# Antibody swaps against YneA

The target was the cell division suppressor protein YneA from *Priestia megaterium*.

Target sequence: MQQFLHSMKHYAIFFAVIAALTYVLTLVLGADKVDLDKYSTVTITKGDTLWELSNKYHNHHHLTTNEFVKWVEDVNDLNSDTAQSLSPGDKLYIPVLKKELHNQVAIEQ

Starting Fv: VH: QVQLVQSGAEVKKPGASVKVSCKASGYTSTYYAVHWVRQAPGQGLEWMGRIHPLINNKKYAPRLQDRVTMTRDTSTSTVYMELSSLRSEDTAVYYCARRDGKKNDYWGQGTTVTVSS VL: DVVMTQSPLSLPVTLGQPASISCKSSQSLLNIHGINKLNWFQQRPGQSPRRLIYEASNRASGVPDRFSGSGSGTDFTLKISRVEAEDVGVYYCMQDYSSPRTFGQGTRLEIK

Here is the predicted structure of the unmutated complex.
């Protein structure tokens, strides 16, 4: 009985470590190379900010607001000096998978 | 493995235009912007502009913005840089460059453009 | 435009010795995310440029660990801990904080 419970504790710790390593690996790989075909685009309207976009889609991504903004800047090649004023009509990739938005629309219909 | 292959060397007279192509082979799902950089003989590097080929966003260096046009053909994975009203000081090697993530950097072999009368 | 000033412009180095190249920008390159938008490039004789360092201190893929970048704000340094024959070429810093992107004048590294 004691040996069985002790063994289960070791398996639980092992899988927790594997899950944590997998999560970290996903963050590293996702941050460096991105398959843009899988991600949604948005068309910028007057007054939009990257912070507002992060909040608008917050249920469709696992990033903090800062991570969302940085991802968009990096992927869309936006400059850091905020001469990156978003022009109405500009198209930007956002870190939201197309299937996340597709599933939302399909469910509501 | 991404490889950028540029069009061949060109000799032009002042006042003409040149259009240099840059074709990606082995191109994957990551489509960072393609940048154009030139290098006059014995000189350093000058950034000319960039095009983001999937969303067609463009930015040009202010010194060149009235003479440079960047376009793309997504069906052939090719981008183009056209420079008009050529002058002798436009004689340079023209490079296209692209990243794949932050760590990977790819450059074309360069295209020599010579402007002489 | 952001002006990038390199020193020295010519750098003769004995094989196996360290080398250091300075780059100064006319304005801070530190963005709101705490990232310095400073890059280092190497151009070997007859070749296209290649990125060595991005974000001031991160090595690009395949770059040997004898190359290191440091600095913040306006002052940046590229170091080669032990120069090898294959390191001969011209080294450029480049800022991607502000448009247009701008390069330093280049530092020509030679073996003496």
């Amino acid at each position: 009985m004691q040996q069985f419970l002790h063994s289960m504790k070791h398996y639980a710790i092992f899988f927790a470590v594997i899950a944590a390593l997998t999560y970290v690996l996903t963050l590293v790989l996702g941050a460096d190379k991105v398959d843009l075909d899988k991600y949604s685009t948005v068309t910028i309207t007057k007054g939009d900010t990257l912070w507002e976009l992060s909040n608008k889609y917050h249920n469709h991504h696992h990033l903090t607001t800062n991570e969302f903004v940085k991802w968009v800047e990096d992927v869309n090649d936006l400059n850091s000096d905020t001469a990156q004023s978003l022009s109405p009509g500009d198209k930007l990739y956002i870190p939201v998978l197309k299937k996340e938005l597709h599933n939302q629309v399909a469910i509501e219909q | 493995q991404v490889q950028l292959v540029q069009s061949g060397a060109e000799v032009k007279k002042p006042g003409a235009s040149v259009k240099v192509s840059c074709k990606a082979s082995g191109y994957t799902s990551t489509y960072y912007a393609v940048h154009w950089v030139r290098q006059a003989p014995g000189q350093g590097l000058e950034w000319m502009g960039r095009i983001h080929p999937l969303i067609n966003n463009k930015k040009y260096a202010p010194r060149l913005q009235d003479r440079v046009t960047m376009t793309r053909d997504t069906s052939t994975s090719t981008v183009y840089m056209e420079l008009s009203s050529l002058r002798s000081e436009d004689t340079a090697v023209y490079y296209c460059a692209r990243r794949d993530g932050k760590k990977n950097d790819y450059w074309g072999q360069g295209t020599t453009v010579t402007v002489s009368s | 435009d952001v002006v990038m000033t390199q020193s020295p412009l010519s750098l003769p180095v004995t094989l196996g010795q360290p080398a250091s190249i300075s780059c100064k920008s006319s304005q801070s390159l530190l963005n709101i995310h705490g990232i310095n938008k400073l890059n280092w490039f190497q151009q070997r004789p007859g070749q296209s440029p290649r990125r060595l360092i991005y974000e001031a201190s991160n090595r690009a893929s395949g770059v040997p660990d004898r190359f290191s970048g440091s600095g913040s704000g306006t002052d940046f340094t590229l170091k080669i801990s032990r120069v090898e024959a294959e390191d001969v070429g011209v080294y450029y810093c480049m800022q991607d904080y502000s448009s247009p992107r701008t390069f330093g004048q280049g530092t020509r590294l030679e073996i003496k």

All structures and binding outcomes here were computed, not measured. Numbering is sequential along each chain; HC and LC mark the antibody's heavy and light chains, and unmarked residues are YneA's.

## HC S to R at position 29; LC Y to S at 97 and S to D at 98

Predicted binding was about unchanged, so the starting design remained the parent. HC R29 formed a salt bridge with D35, which serine had only grazed. However, both LC positions lost their hold on D81, and HC R50 lost its salt bridge to D77, perhaps cancelling the gain.

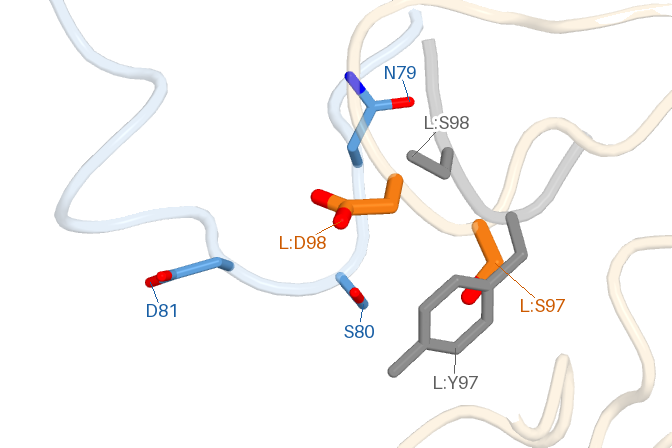
LC Y to S at 97 and S to D at 98 near N79, S80 and D81, with old side chains gray, new ones orange and target residues blue. In every panel, a dashed line is a polar contact in that particular model; the text counts only contacts that most of the models share.

## HC L to D at position 54 and N to D at 56; LC Y to F at 97

This mutant was expected to be a stronger binder and became the parent. HC D54 gave up leucine's packing against Y93, but HC D56 gained a backbone hydrogen bond with K91, and HC I55 reached L92. LC F97 kept the backbone bonds to S80 and D81. Closer pairing with the target strand may have helped, though no swap was isolated.

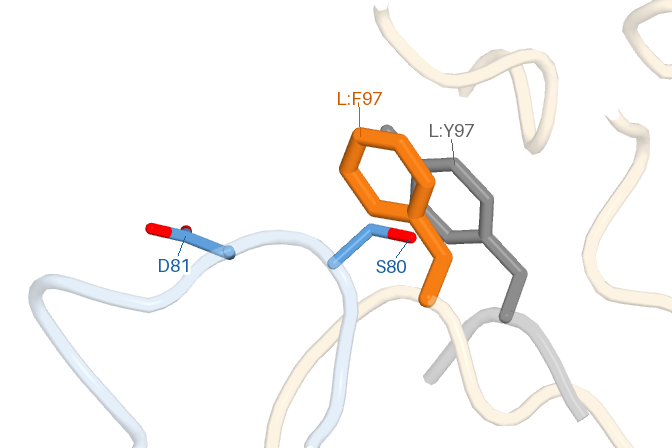
LC Y to F at 97 beside S80 and D81.

## LC S to A at position 98

The swap was expected to reduce affinity slightly and was dropped. Alanine rested against D81 but lacked the hydroxyl that had bonded to Q84. The HC D56 bond to K91 also disappeared.

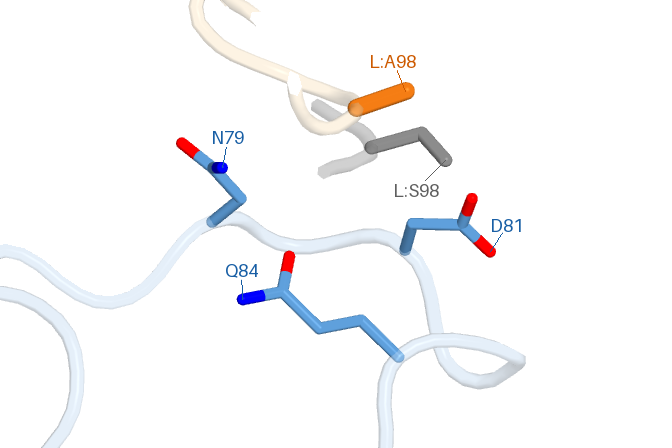
LC S to A at 98 near N79, D81 and Q84.

## HC K to A at position 102

Alanine gave a poorer predicted binder, so lysine stayed. Backbone bonding to D32 survived, but the salt bridge and packing with D74 were lost. That pairing probably outweighed any repulsion from nearby K70.

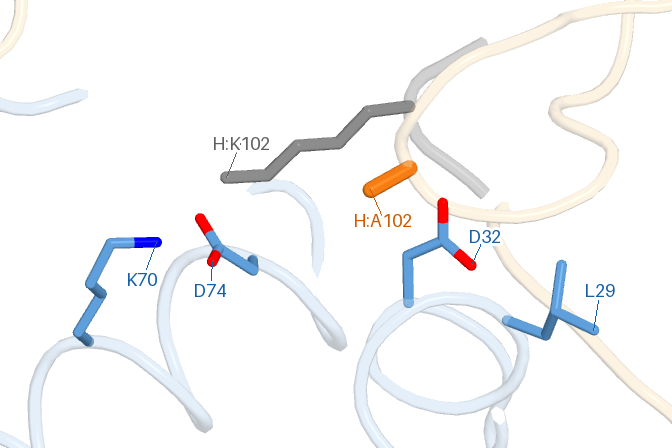
HC K to A at 102 among D32, K70 and D74.

## HC T to R at position 30

Expected affinity hardly moved, and the parent stood. Threonine had touched L36; arginine also reached D35 and hydrogen-bonded to Y39. Its charge lay near K38, possibly offsetting those additions.

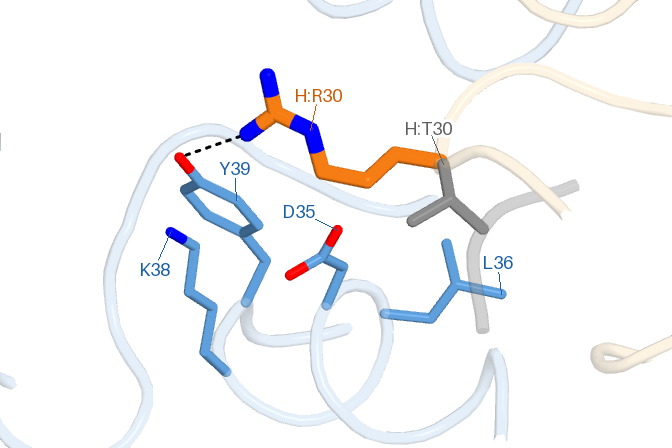
HC T to R at 30 near D35, L36, K38 and Y39, with the parent overlaid on the new pose.

## HC H to N at position 52 and D to N at 56; LC S to A at 98

By the model, this mutant was about as likely to bind as the parent, which was kept. HC N52 scarcely reached Y93, HC N56 lost the K91 bond, and LC A98 traded Q84 for a backbone bond to N79. A new hydrogen bond from HC D54 to Y93 may have compensated.

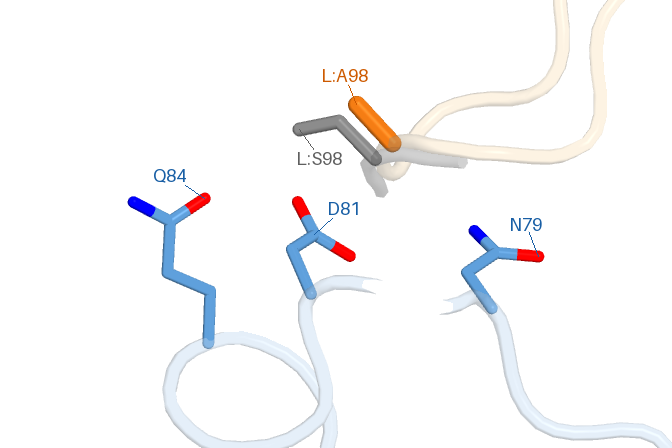
LC S to A at 98 with N79, D81 and Q84.

## HC I to D at position 55, D to R at 100 and K to H at 102; LC I to V at 32

This combination was expected to be a far weaker binder and was discarded. The model found no reliable pose, leaving the new contacts unknown. Plausible costs were a charge where HC I55 had lain against K91, L92 and Y93, and removal of the lysine paired with D74.

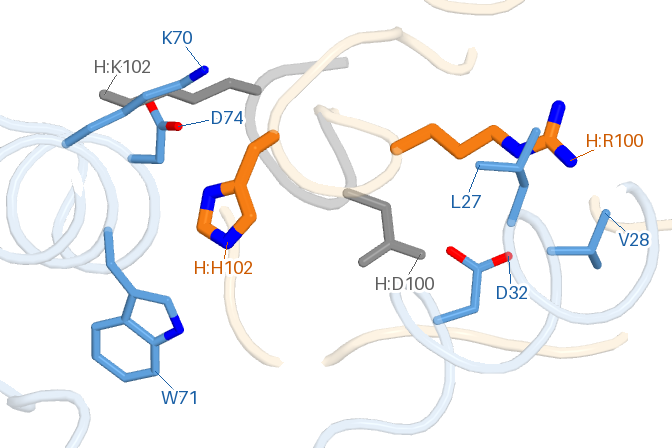
HC K to H at 102 and D to R at 100 near D32, K70 and D74, with the parent overlaid on the new pose.

## HC A to H at position 33

Histidine made binding less likely, by the model, and was not kept. It pressed against N76 and D77, where alanine had only brushed D77, but packing was lost at L92 and D74. The ring may have disturbed how neighbouring loops sat.

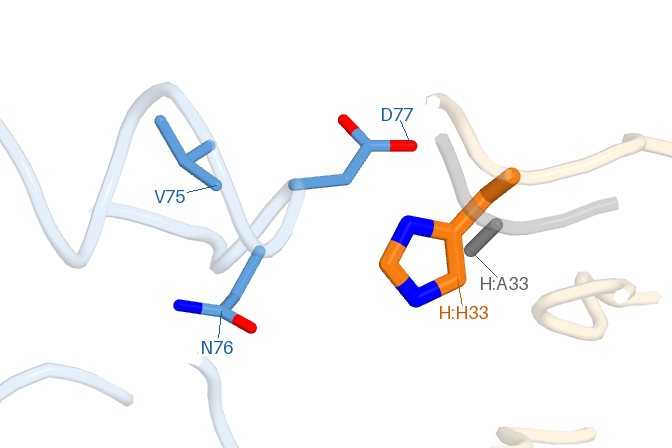
HC A to H at 33 beside V75, N76 and D77.

## HC H to N at position 52, I to L at 55 and K to R at 103; LC H to F at 33

The result was a slightly poorer predicted binder, and the parent stayed. HC L55 preserved the strand packing and HC R103 engaged D32, while HC N52 drew back from Y93. LC F33 lay along the helix at N66, V69 and K70 but could not supply histidine's hydrogen bond to E73, one possible cost.

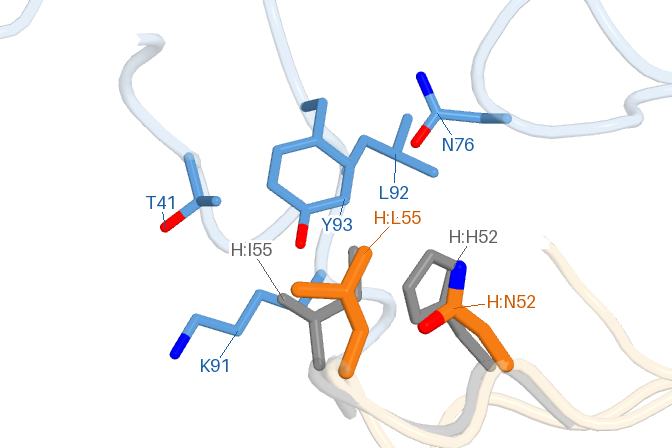
HC I to L at 55 and H to N at 52 near K91, L92 and Y93.

## HC A to Y at position 33, H to M at 52 and D to P at 56; LC F to Y at 97

Together these swaps were expected to reduce affinity, and none was kept. HC M52, HC P56 and LC Y97 maintained their predecessors' contacts, and HC Y33 added a bond to the N76 backbone. Elsewhere, HC K59 lost Q84 and LC N31 lost its packing with S80. As with histidine, a ring at HC 33 may have been awkward.

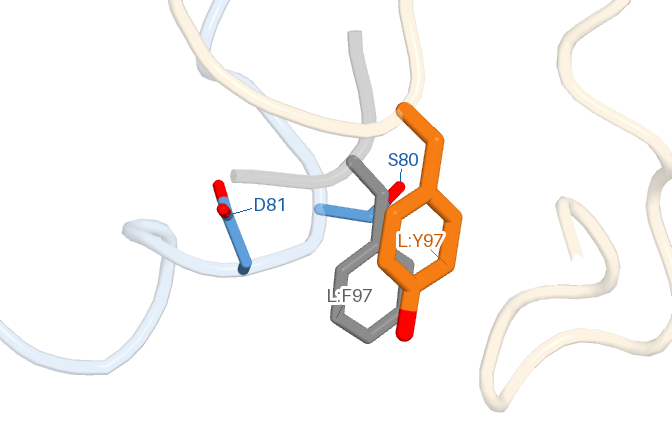
LC F to Y at 97 beside S80 and D81.

## HC A to I at position 33

Isoleucine gave a comparable predicted binder, so alanine remained. It fitted against N76 and D77 in a shifted pose, where HC R50 gained backbone partners and HC H35 lost its bond to D77. Some extra bulk therefore seemed tolerable here.

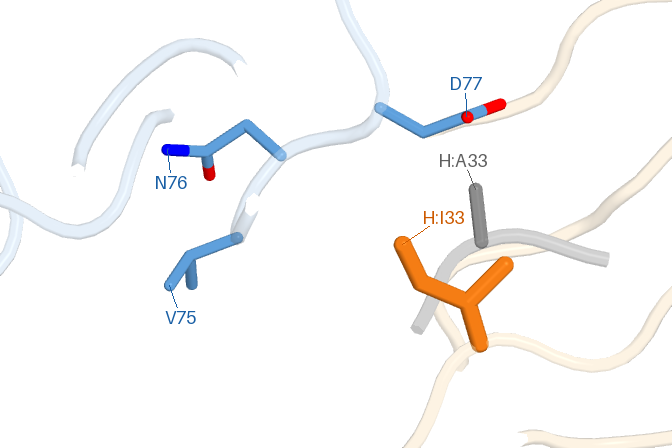
HC A to I at 33 beside V75, N76 and D77.

## HC H to Y at position 52 and G to Y at 101; LC H to T at 33 and R to N at 101

Little change in affinity was expected, and the parent was retained. The pose moved, with HC Y52 bonding to the V75 backbone and HC Y101 meeting V34. LC T33 lost the E73 bond, and LC N101 exchanged the D77 salt bridge for a hydrogen bond to N79. Gains and losses apparently balanced.

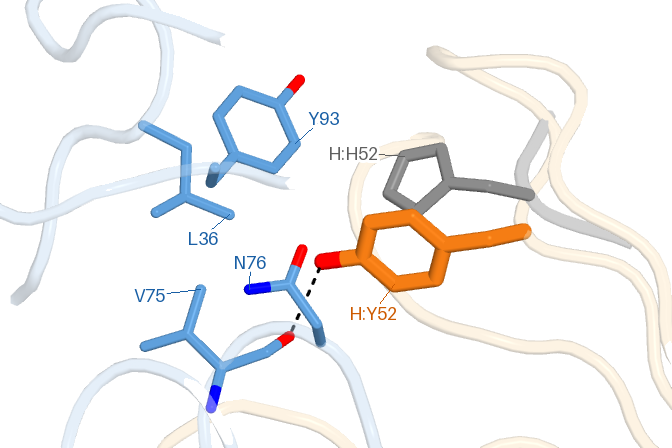
HC H to Y at 52 near V75, N76 and Y93.

## HC H to L at position 52

Leucine was expected to enhance affinity, and this mutant became the parent. The side chain moved its packing from Y93 to N76, and HC R50 bonded to the backbones of N76 and D77, although HC H35, D56 and K59 lost hydrogen bonds. A branched, nonpolar residue may have seated this part of the antibody better against the target loop.

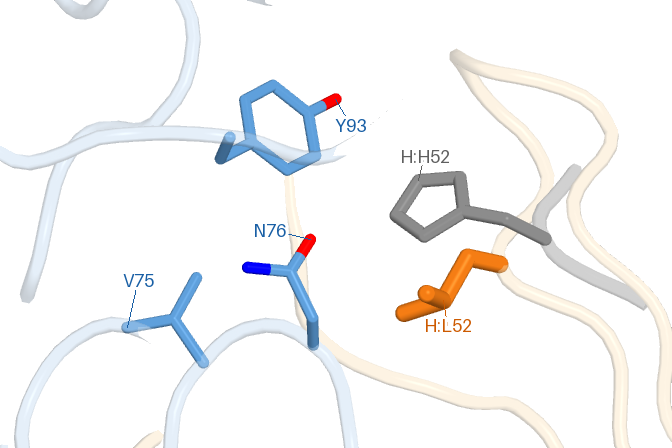
HC H to L at 52 near V75, N76 and Y93.

## HC T to S at position 28 and D to E at 100; LC S to A at 98

This mutant roughly matched the new parent in predicted binding and was set aside. The longer HC E100 reached K33 for a salt bridge, but HC K103 let go of D32. HC 28 stayed clear of the target, and LC 98 remained marginal.

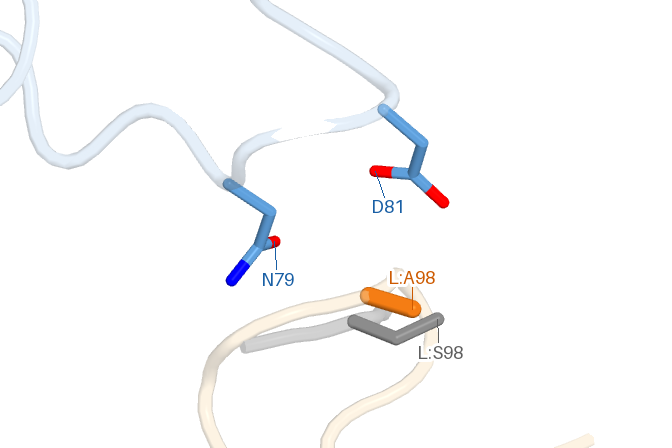
LC S to A at 98 near N79 and D81.

## HC Y to H at position 32

The model found binding about equally likely, so tyrosine stayed. The smaller ring lost its packing with V34 and L36, while new hydrogen bonds from HC S29 to V34 and HC Y31 to D35 possibly made up the difference.

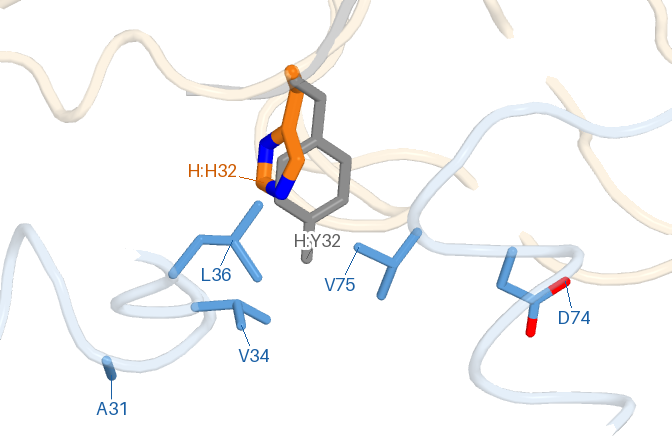
HC Y to H at 32 among V34, L36 and V75.

## HC A to G at position 33; LC A to G at 60 and S to A at 98

Expected affinity held steady, and the swaps were not adopted. None of these positions had firm target contacts before or after. Nearby, HC Y31 gained packing with V34 and D35 as HC Y32 left L36.

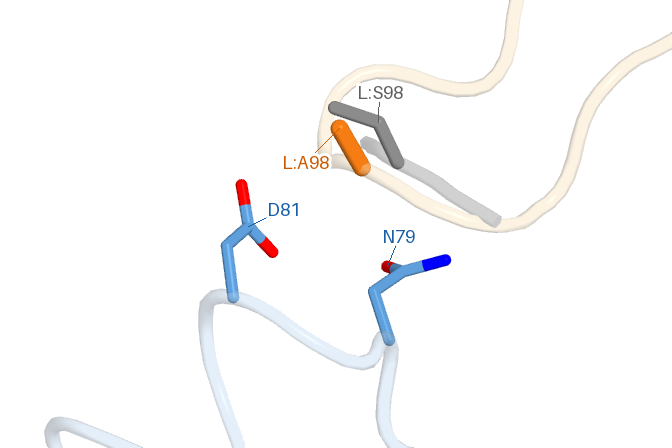
LC S to A at 98 beside N79 and D81.

## HC L to E at position 52 and D to N at 54; LC H to F at 33

This mutant was expected to be a weaker binder and was dropped. HC E52 lost leucine's contact with N76, HC R50 lost its D77 salt bridge, and LC F33 again gave up the E73 bond. HC N54 removed a like charge near D37, but glutamate may have introduced another unwelcome one near D77.

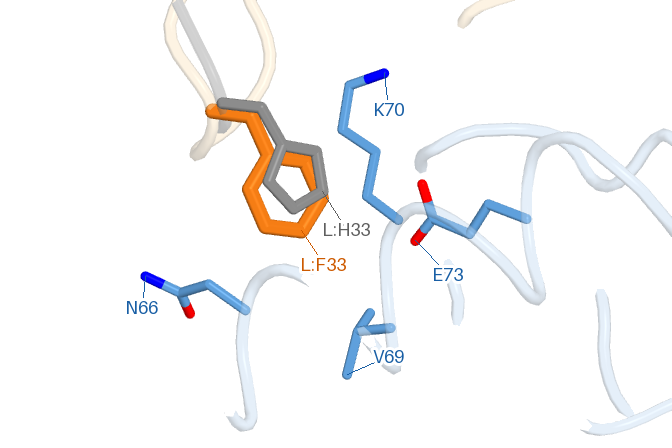
LC H to F at 33 against N66, V69, K70 and E73.

## HC T to S at position 28 and N to Y at 104; LC A to G at 60 and S to A at 98

These swaps produced a better predicted binder and were carried forward. LC 98 still only skirted N79 and D81, and the others made no lasting target contact, so their own contacts did not explain the gain. HC T30 newly bonded to the backbones of D32 and V34, suggesting an indirect effect on loop placement. Only HC Y104 had not been tried before, but it was never tested alone.

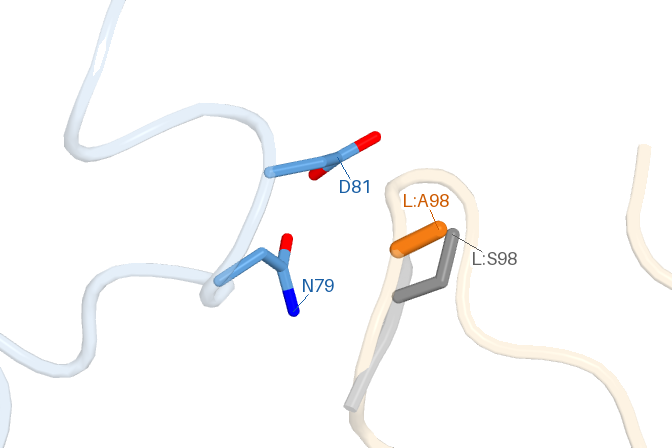
LC S to A at 98 with N79 and D81.

## The final design

The last mutant was the best overall and was expected to be a far stronger binder than the start, with a confidently modelled interface. It carried HC S28, L52, D54, D56 and Y104, and LC G60, F97 and A98.

Final Fv: VH: QVQLVQSGAEVKKPGASVKVSCKASGYSSTYYAVHWVRQAPGQGLEWMGRILPDIDNKKYAPRLQDRVTMTRDTSTSTVYMELSSLRSEDTAVYYCARRDGKKYDYWGQGTTVTVSS VL: DVVMTQSPLSLPVTLGQPASISCKSSQSLLNIHGINKLNWFQQRPGQSPRRLIYEASNRGSGVPDRFSGSGSGTDFTLKISRVEAEDVGVYYCMQDFASPRTFGQGTRLEIK

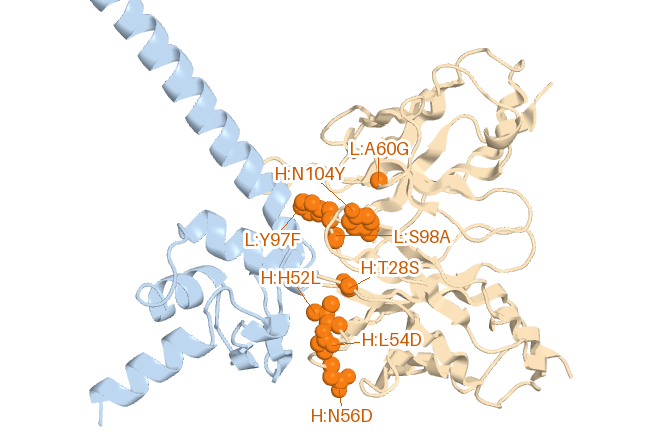
The final complex, with YneA pale blue, the antibody pale orange and side chains that differ from the start as orange spheres.

The predictions favored positive side chains facing YneA's acidic residues: HC R50, HC R99 and LC R101 around D77, HC K102 at D74, and HC K59 at D90. They also favored branched, nonpolar residues at HC 52, against N76, and HC 55, along the strand from K91 to Y93. HC T30 and HC Y31 held the stretch from D32 to L36, LC H33 offered E73 a hydrogen bond, and LC F97 met S80 through packing and its backbone.

The predictions argued against removing the HC 102 lysine or placing an aromatic ring at HC 33. Acidic residues at HC 52 or 55 and phenylalanine at LC 33 also looked unfavorable, although they appeared only in combinations. An added salt bridge did not improve predicted binding in the mutants that gained one at HC 29 or 100 while losing contacts elsewhere.